Nanobody substitutions against a DinB family protein from Acidobacteriaceae

The nanobody covered a mostly helical surface of this DinB family protein, where charged side chains lay among exposed leucines. All structures and binding effects described here were computed, and none were measured.

Target sequence: MKSLAIAGDRAQLLARIAELCPADRACWGRMNAWQMVRHLTEAIRVPLGEKEVSEATGLFQRTLLKWGALWAPSPWPKGVPTMPELDQCRLGAETGDFELTRSDLLALISRLCEAGIEGRRHPYFGAMTRHEWLRWGYLHTDHHLRQFGR

Starting nanobody: QVQLQESGGGLVQAGGSLRLSCAASERTSRILRMGWFRQGPGKEREFAAAILWVSGKAYYADSVKGRFTISRDNDKNTVYLQMNSLKPDDTAVYYCAARLYPGYRAVTSPDDFDYWGQGTQVTVSS

Modelled complex:
């Protein structure tokens, strides 16, 4: 099972991020490449304790949904809505230096791998261990990279 | 929060050199980038140089490229600006700036930086 905790898996994921271009188009959903990189970056701030988001948790989300999302062999479903605080399409089409935004994402992935994230709460899955967070980080990033053909 | 302390400014003759330092009070490796901006008499604050903290990649304004070198010491949370071949037009207050959280603007924009130092005067006489 792939995870940000595994150096080889992390290195491959970082290489895929490095191949992103501002002109890349989504295979599904409404985000452009800028918005996707911002989404990934802002989502990582949640377990880092830098960003608060609304919770949509319950017994099902903390059990079956969490287990299926983290450990089932299937890819994540396309088009699942994100929390409003992470929805980059609602924030408008503000642009800037794509290379800089991508560099911030790379730095935050590194920070996530070394931070004290044990027990931080996911908006759906509730409290997660460091192992679960690093698995989630891989899957979430992989999902959106696949969304953009990478 | 972070506090930034510049040092190394002063008076120098044209063609001379100065080295500016800026120490950040942040004790964690949460700095994403640091930079230098300058404000000459009667002018707006303009970008001089910036460095990405993790990779060490540097950016320079065209007006200083080849003459200024930005560097950092990760262990001391300190950024340096080596200024060579100084010209009277380089006379300005030089401000250190830092960003700790992801930004979505160009590194050359003052709006990309959240924390600023008090500034240090550099005066280049002809």
């Amino acid at each position: 099972m792939k995870s940000l905790a595994i150096a080889g898996d992390r290195a491959q994921l970082l290489a895929r991020i490095a191949e992103l271009c501002p002109a890349d188009r989504a295979c599904w959903g409404r985000m452009n490449a800028w918005q996707m990189v911002r989404h990934l970056t802002e989502a990582i701030r949640v377990p880092l304790g830098e960003k608060e988001v609304s919770e949509a948790t319950g017994l099902f989300q903390r059990t079956l949904l969490k287990w299926g999302a983290l450990w089932a062999p299937s890819p994540w479903p396309k088009g699942v809505p994100t929390m409003p605080e992470l929805d980059q399409c609602r924030l408008g089409a503000e642009t800037g230096d794509f290379e800089l935004t991508r560099s911030d994402l790379l730095a935050l992935i590194s920070r996530l791998c070394e931070a004290g994230i044990e027990g931080r709460r996911h908006p759906y899955f509730g409290a997660m261990t460091r192992h679960e967070w690093l698995r989630w980080g891989y899957l979430h990033t992989d999902h959106h990279l696949r969304q953009f053909g990478r | 929060q972070v506090q930034l302390q510049e040092s190394g400014g002063g008076l120098v003759q044209a063609g001379g050199s100065l080295r500016l330092s800026c120490a950040a009070s942040e004790r964690t490796s949460r700095i994403l980038r640091m930079g230098w901006f300058r404000q000459g008499p009667g002018k707006e604050r303009e970008f001089a140089a910036a460095i990405l903290w993790v990779s060490g990649k540097a950016y320079y304004a065209d007006s200083v490229k080849g003459r200024f070198t930005i560097s950092r010491d990760n262990d001391k949370n300190t950024v340096y600006l080596q200024m060579n071949s100084l010209k009277p037009d380089d006379t300005a207050v030089y401000y250190c700036a830092a960003r700790l959280y992801p930004g979505y603007r160009a590194v050359t924009s003052p709006d990309d930086f959240d924390y600023w130092g008090q500034g240090t005067q550099v005066t280049v006489s002809s």

Residues are numbered sequentially along each chain, without an antibody numbering scheme. In the starting model, CDR1 lay against target L100, D104, L108 and R111, with a salt bridge from binder R33 to D104. CDR2 met target L100 and A107, while CDR3 reached across R38, E42, R45, E50, E94, T101, D104 and L108. Each design was built on, and compared with, the best one so far, called the incumbent. Every substitution was in the binder.

1. P102A, checked in silico, looked like a large downgrade. This CDR3 proline had rested against target R45, D104 and L108, and with alanine the binder could not be placed reliably. Proline both offers a compact nonpolar surface and restricts the backbone, so alanine may have cost fit and loop shape together.

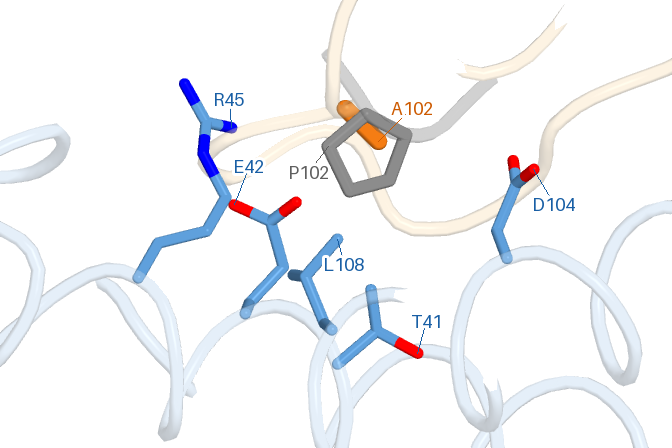
P102A on the earlier pose near target T41, E42, R45, D104 and L108, with the old side chain gray, the new one orange and target residues blue. Here and below, any dashes link polar atoms that lie close in one sampled model; a bond that most other predictions lack is treated as absent in the text.

2. According to the prediction, S55T made the binder better at holding the target. The CDR2 serine had made no lasting contact, whereas threonine brushed target S103 and L106, although binder L32 lost its packing against target L108. Threonine keeps the hydroxyl and adds a methyl group, which plausibly reached a little more of the helix. This design became the incumbent.

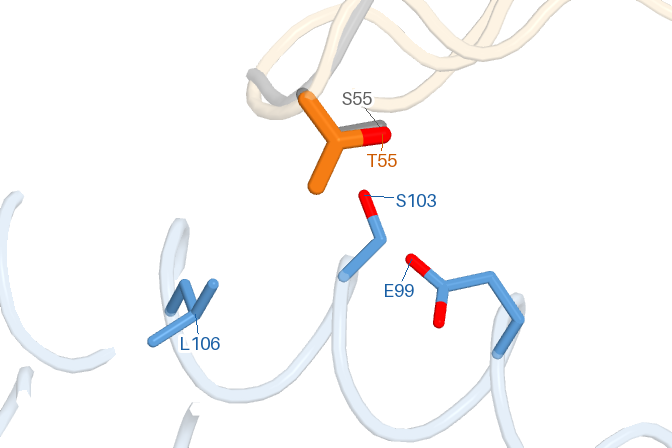
S55T beside target E99, S103 and L106, with the old binder superposed on the new pose.

3. With D112L, there was reason to expect much weaker binding. Neither side chain at this CDR3 position held a contact with the target, yet the binder shifted its pose. The contacts did not explain the loss, though the aspartate may have helped to shape the loop. S55T alone remained the incumbent.

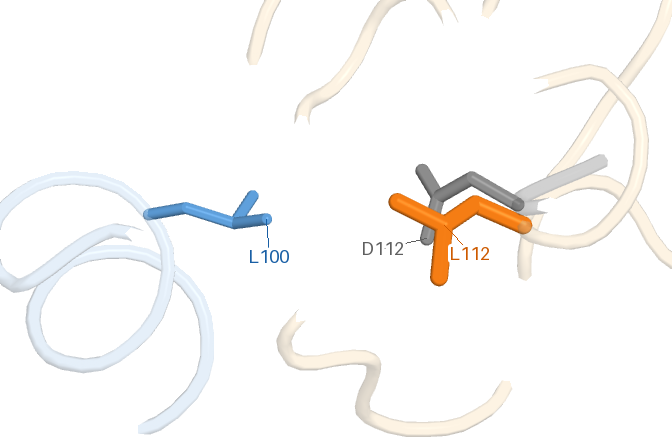
D112L shown with target L100.

4. L100N, A106K and D112L, all in CDR3, together seemed to diminish predicted affinity. Binder position 100 kept its backbone hydrogen bond to target R111, position 106 stayed out of contact, and the new L112 leaned on target L100. That added contact did not yield a net gain. Both designs carrying D112L had lost ground, making it a suspect, but the three effects could not be separated.

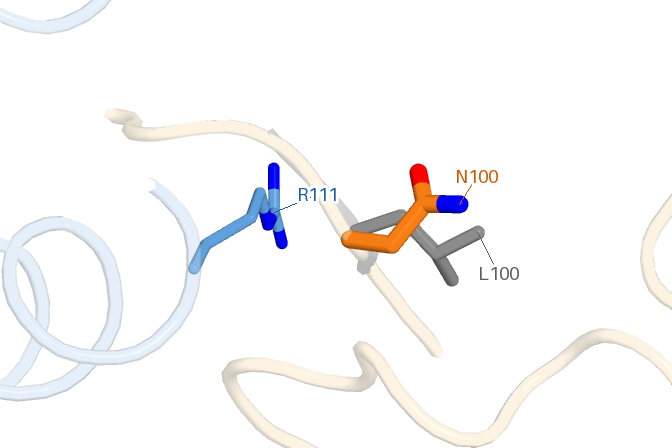
Binder L100N beside target R111.

5. The computed check of S29T, T55K and P102R pointed to a large downgrade. Binder S29 in CDR1 had grazed target E114, T55 had grazed S103 and L106, and P102 had sat against T41, R45, D104 and L108. No dependable pose emerged afterward. A long, positive arginine seemed ill suited to a compact site beside target R45, although the other substitutions may have contributed.

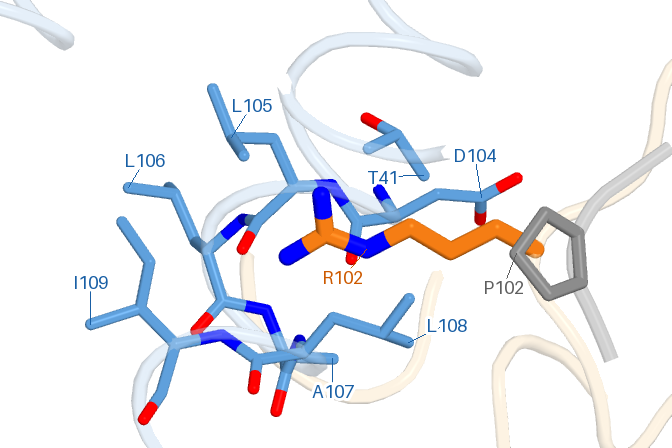
P102R on the earlier pose, among target residues including T41, D104 and L108.

6. According to the prediction, L32Y, P102Y and Y104S left the binder far worse at holding the target. Binder L32 had lightly touched target D104, A107, L108 and R111, P102 had occupied its site by R45 and L108, and Y104 had lain against W34 and R38. The variant found no convincing placement. Two bulky rings may have crowded the helix while serine gave up an aromatic surface, but no single cause was isolated.

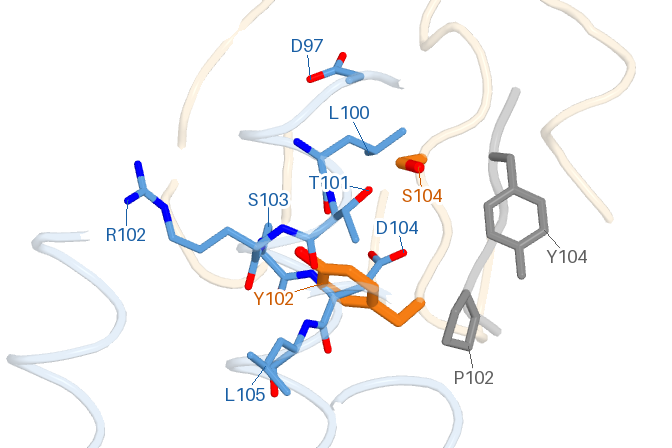
P102Y and Y104S on the earlier pose, near target residues including L100, T101 and D104.

7. For R30D, L100N and R105G together, there was reason to expect stronger binding. In CDR1, R30 had hydrogen-bonded to target R111 through its backbone, whereas D30 packed against R111 and formed a salt bridge. In CDR3, N100 preserved the backbone bond to R111, and position 105 still only skimmed target L100. Binder T55 also settled onto target S103, and binder V107 onto target L100. Replacing a like charge with an opposite one was an appealing explanation, but the gain belonged to the trio. All three joined S55T in the new incumbent.

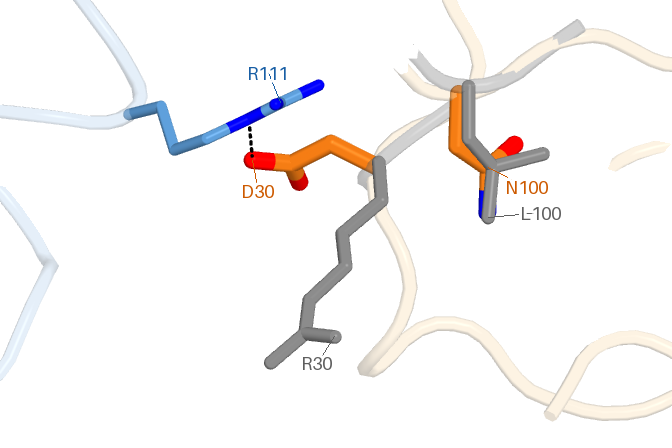
Binder R30D and L100N beside target R111.

8. R99S, P110L and D111S appeared to lower computed affinity. None of these CDR3 positions had a stable target contact before or after. Elsewhere, binder D30 lost its salt bridge to target R111, and binder V107 came away from target L100. The effect was presumably indirect, perhaps a change in how the loop was supported.

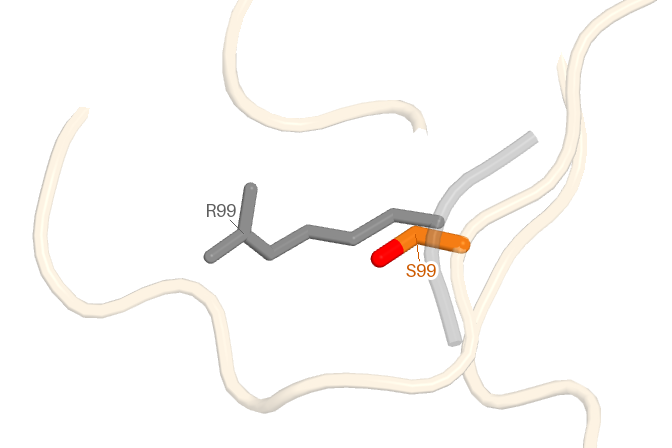
R99S, with no target residue close enough to be drawn.

9. R99S alone, checked in silico, looked like a downgrade. Position 99 again stayed clear of the target, but binder Y104 traded its packing on target W34 for T41. This substitution was thus unfavorable without its earlier partners, possibly because the arginine helped to position CDR3 from within the binder.

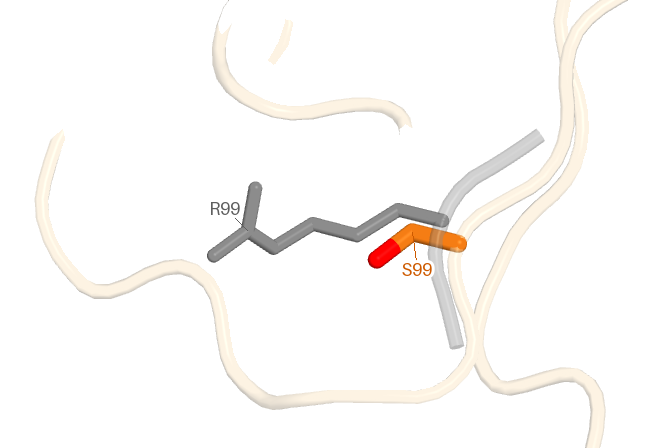
The single substitution R99S, with no target residue near enough to show.

10. The prediction for L32R was a much poorer hold on the target. The CDR1 leucine had packed against target D104 and L108, and the arginine variant had no trustworthy pose. Although arginine could in principle pair with D104, it also brought length and positive charge near target R111. A moderate-sized nonpolar side chain seemed the better match for L108.

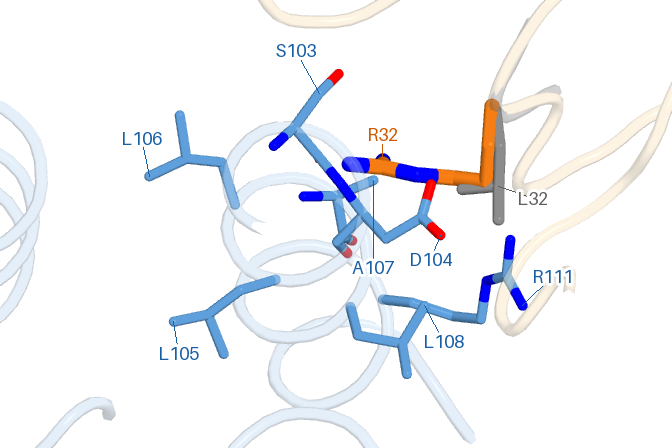
L32R on the earlier pose, beside target residues including D104, A107, L108 and R111.

11. With D30I, V54A and Y104W, binding was expected to be far weaker. Binder I30 still lay against target R111 but could not form the salt bridge. In CDR2, A54 touched target S103 and L106, where valine had touched L106 and A107. Binder W104 kept target W34 and R38 but lost the packing on E42 and T101 and the hydrogen bond to E42. Losing two polar interactions probably mattered, though their shares were unknown.

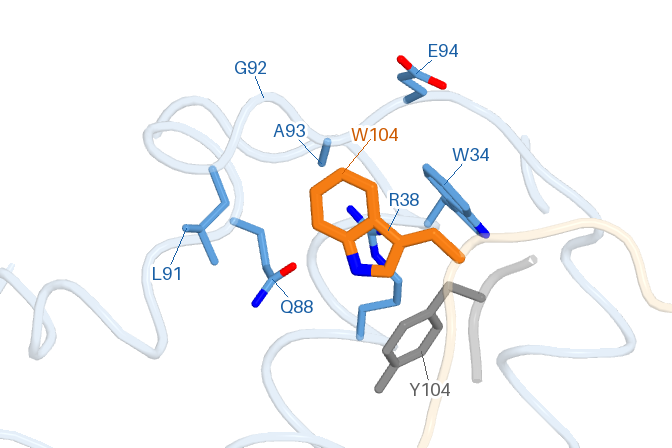
Y104W among target residues including W34, R38 and E94.

12. Y59F seemed to cut predicted affinity sharply. In the incumbent, this CDR2 tyrosine had packed against target D97 and hydrogen-bonded to it. Phenylalanine made only glancing contact, and binder V107 also left target L100. Since the substitution removed just the hydroxyl, it suggested that the bond to this loop aspartate was an important anchor.

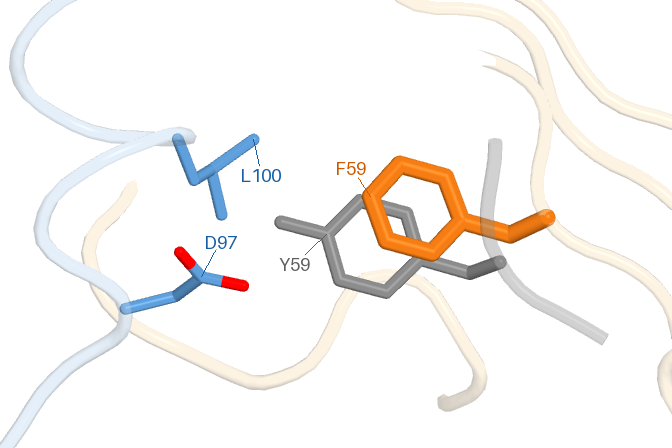
Y59F beside target D97 and L100.

13. Checked computationally, L32N, P102L and Y104D looked like a severe downgrade. Binder L32 and P102 had shared target D104 and L108, while Y104 had spanned W34, R38, E42 and T101. The variant's placement was too uncertain to assign contacts. Asparagine removed nonpolar surface, leucine freed the backbone, and aspartate put a negative charge where tyrosine had bonded to target E42. Any of these could have hurt.

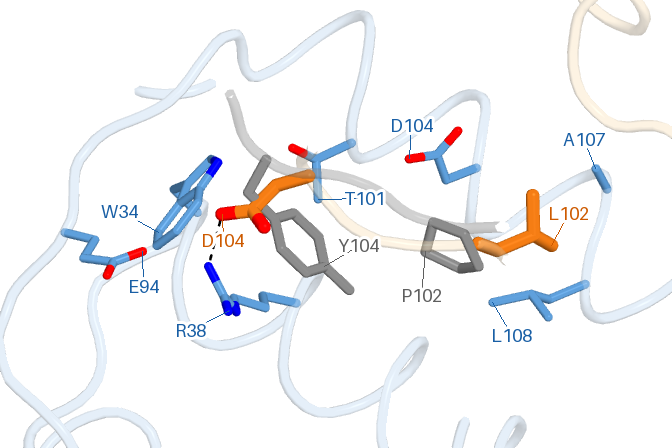
P102L and Y104D with target residues including W34, R38, D104 and L108.

14. According to the prediction, L52Y, Y59I and G103L greatly weakened the binder's hold. Binder L52 in CDR2 had rested on target L100 and S103, Y59 had bonded to D97, and the backbone of G103 in CDR3 had bonded to D104. No reliable pose remained. Isoleucine lacked the hydroxyl that design 12 had implicated, and larger side chains at 52 and 103 may have obstructed the approach to the helix.

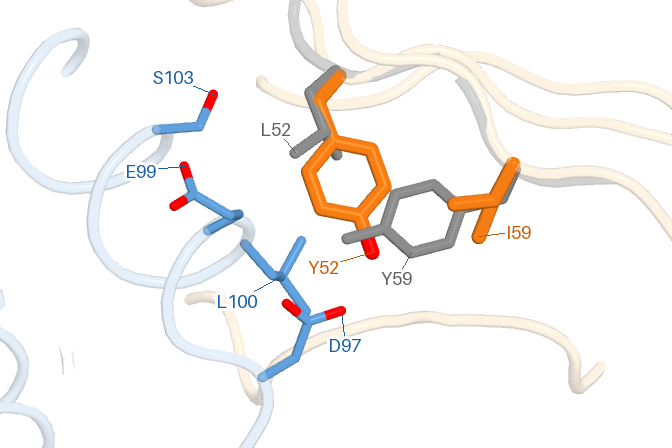
L52Y and Y59I on the earlier pose, near target D97, E99, L100 and S103.

15. For Y59A, Y101I and Y104F, there was reason to expect far weaker binding. These binder tyrosines had respectively bonded to target D97, packed against E50 and bonded to E42, and without them the binder could not be positioned with confidence. Neither alanine nor phenylalanine can supply a side-chain hydrogen bond. Since Y59F alone had been so costly, this design said little about the other two positions.

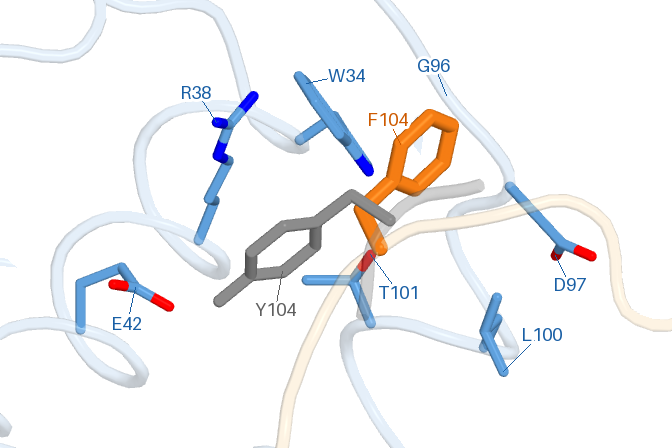
Y104F on the earlier pose, among target residues including W34, R38, E42 and T101.

16. Y101K seemed to leave predicted affinity about intact. The CDR3 tyrosine had packed against target E50, whereas lysine merely brushed E50 and R111, and binder V107 lost contact with target L100. The ring was apparently dispensable, but lysine gained no salt bridge to the glutamate. The incumbent kept Y101.

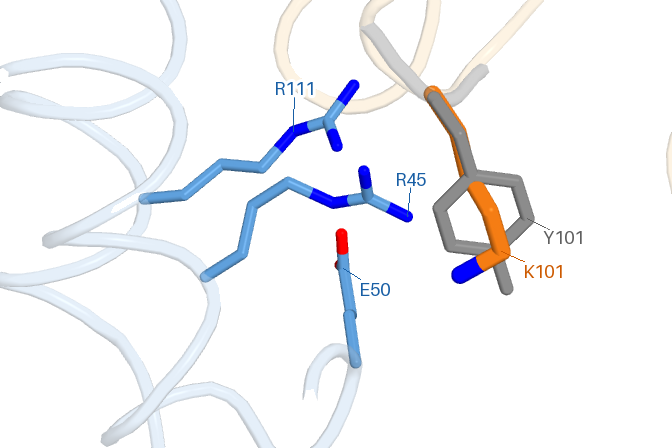
Y101K near target R45, E50 and R111.

17. T28S, checked in silico, looked like a wash. Neither threonine nor serine at this CDR1 position engaged the target, consistent with a conservative exchange outside the interface. Binder V107 again lost its packing on target L100, suggesting that this contact counted for little. The incumbent kept T28.

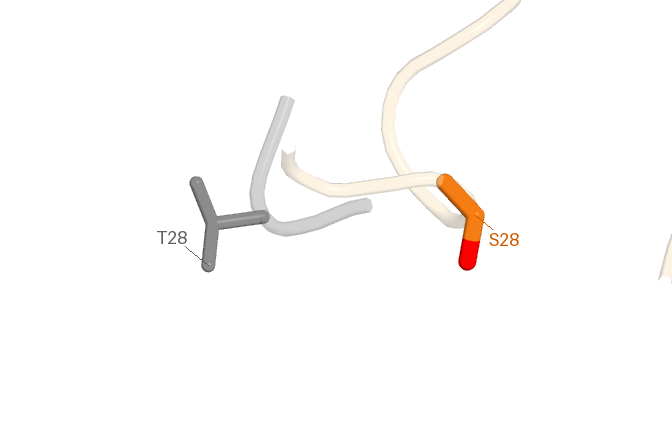
T28S with the old binder superposed on the new pose and no target residue close enough to be drawn.

Design 7 was the best overall, carrying R30D, S55T, L100N and R105G. It was predicted to bind far better than the starting nanobody, with moderate confidence in the modelled interface.

Final nanobody: QVQLQESGGGLVQAGGSLRLSCAASERTSDILRMGWFRQGPGKEREFAAAILWVTGKAYYADSVKGRFTISRDNDKNTVYLQMNSLKPDDTAVYYCAARNYPGYGAVTSPDDFDYWGQGTQVTVSS

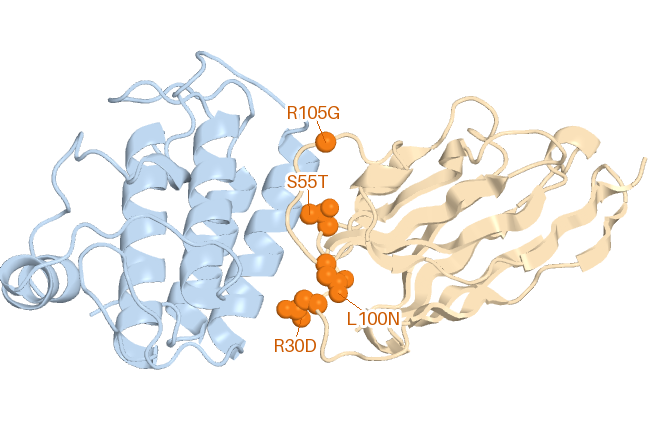
The final complex, with the target pale blue, the binder pale orange and side chains that differ from the start as orange spheres.

Against this target, the predictions favored compact side chains along the helix bearing L100 through R111. Binder P102 against target T41, R45, D104 and L108, and binder L32 against D104 and L108, each suffered heavily from a single substitution. Threonine was preferred to serine at binder 55, beside target S103. Binder L52 and V54 covered more of this helix, and G103 bonded to target D104 through its backbone, though none of these three was varied alone.

The predictions also favored polar partners for the target's charges. The clearest case was the hydroxyl of binder Y59 at target D97. Binder Y104 at target E42 and an acidic residue at binder 30 facing target R111 were supported only by combined substitutions, and the salt bridge from binder R33 to target D104 went untested. Binder positions 28 and 101 each tolerated the one single substitution tried. The changes to avoid were replacing P102, putting arginine at 32, removing the hydroxyl at 59, and introducing R99S or D112L, which weakened predicted binding even though the original residues had no steady hold on the target.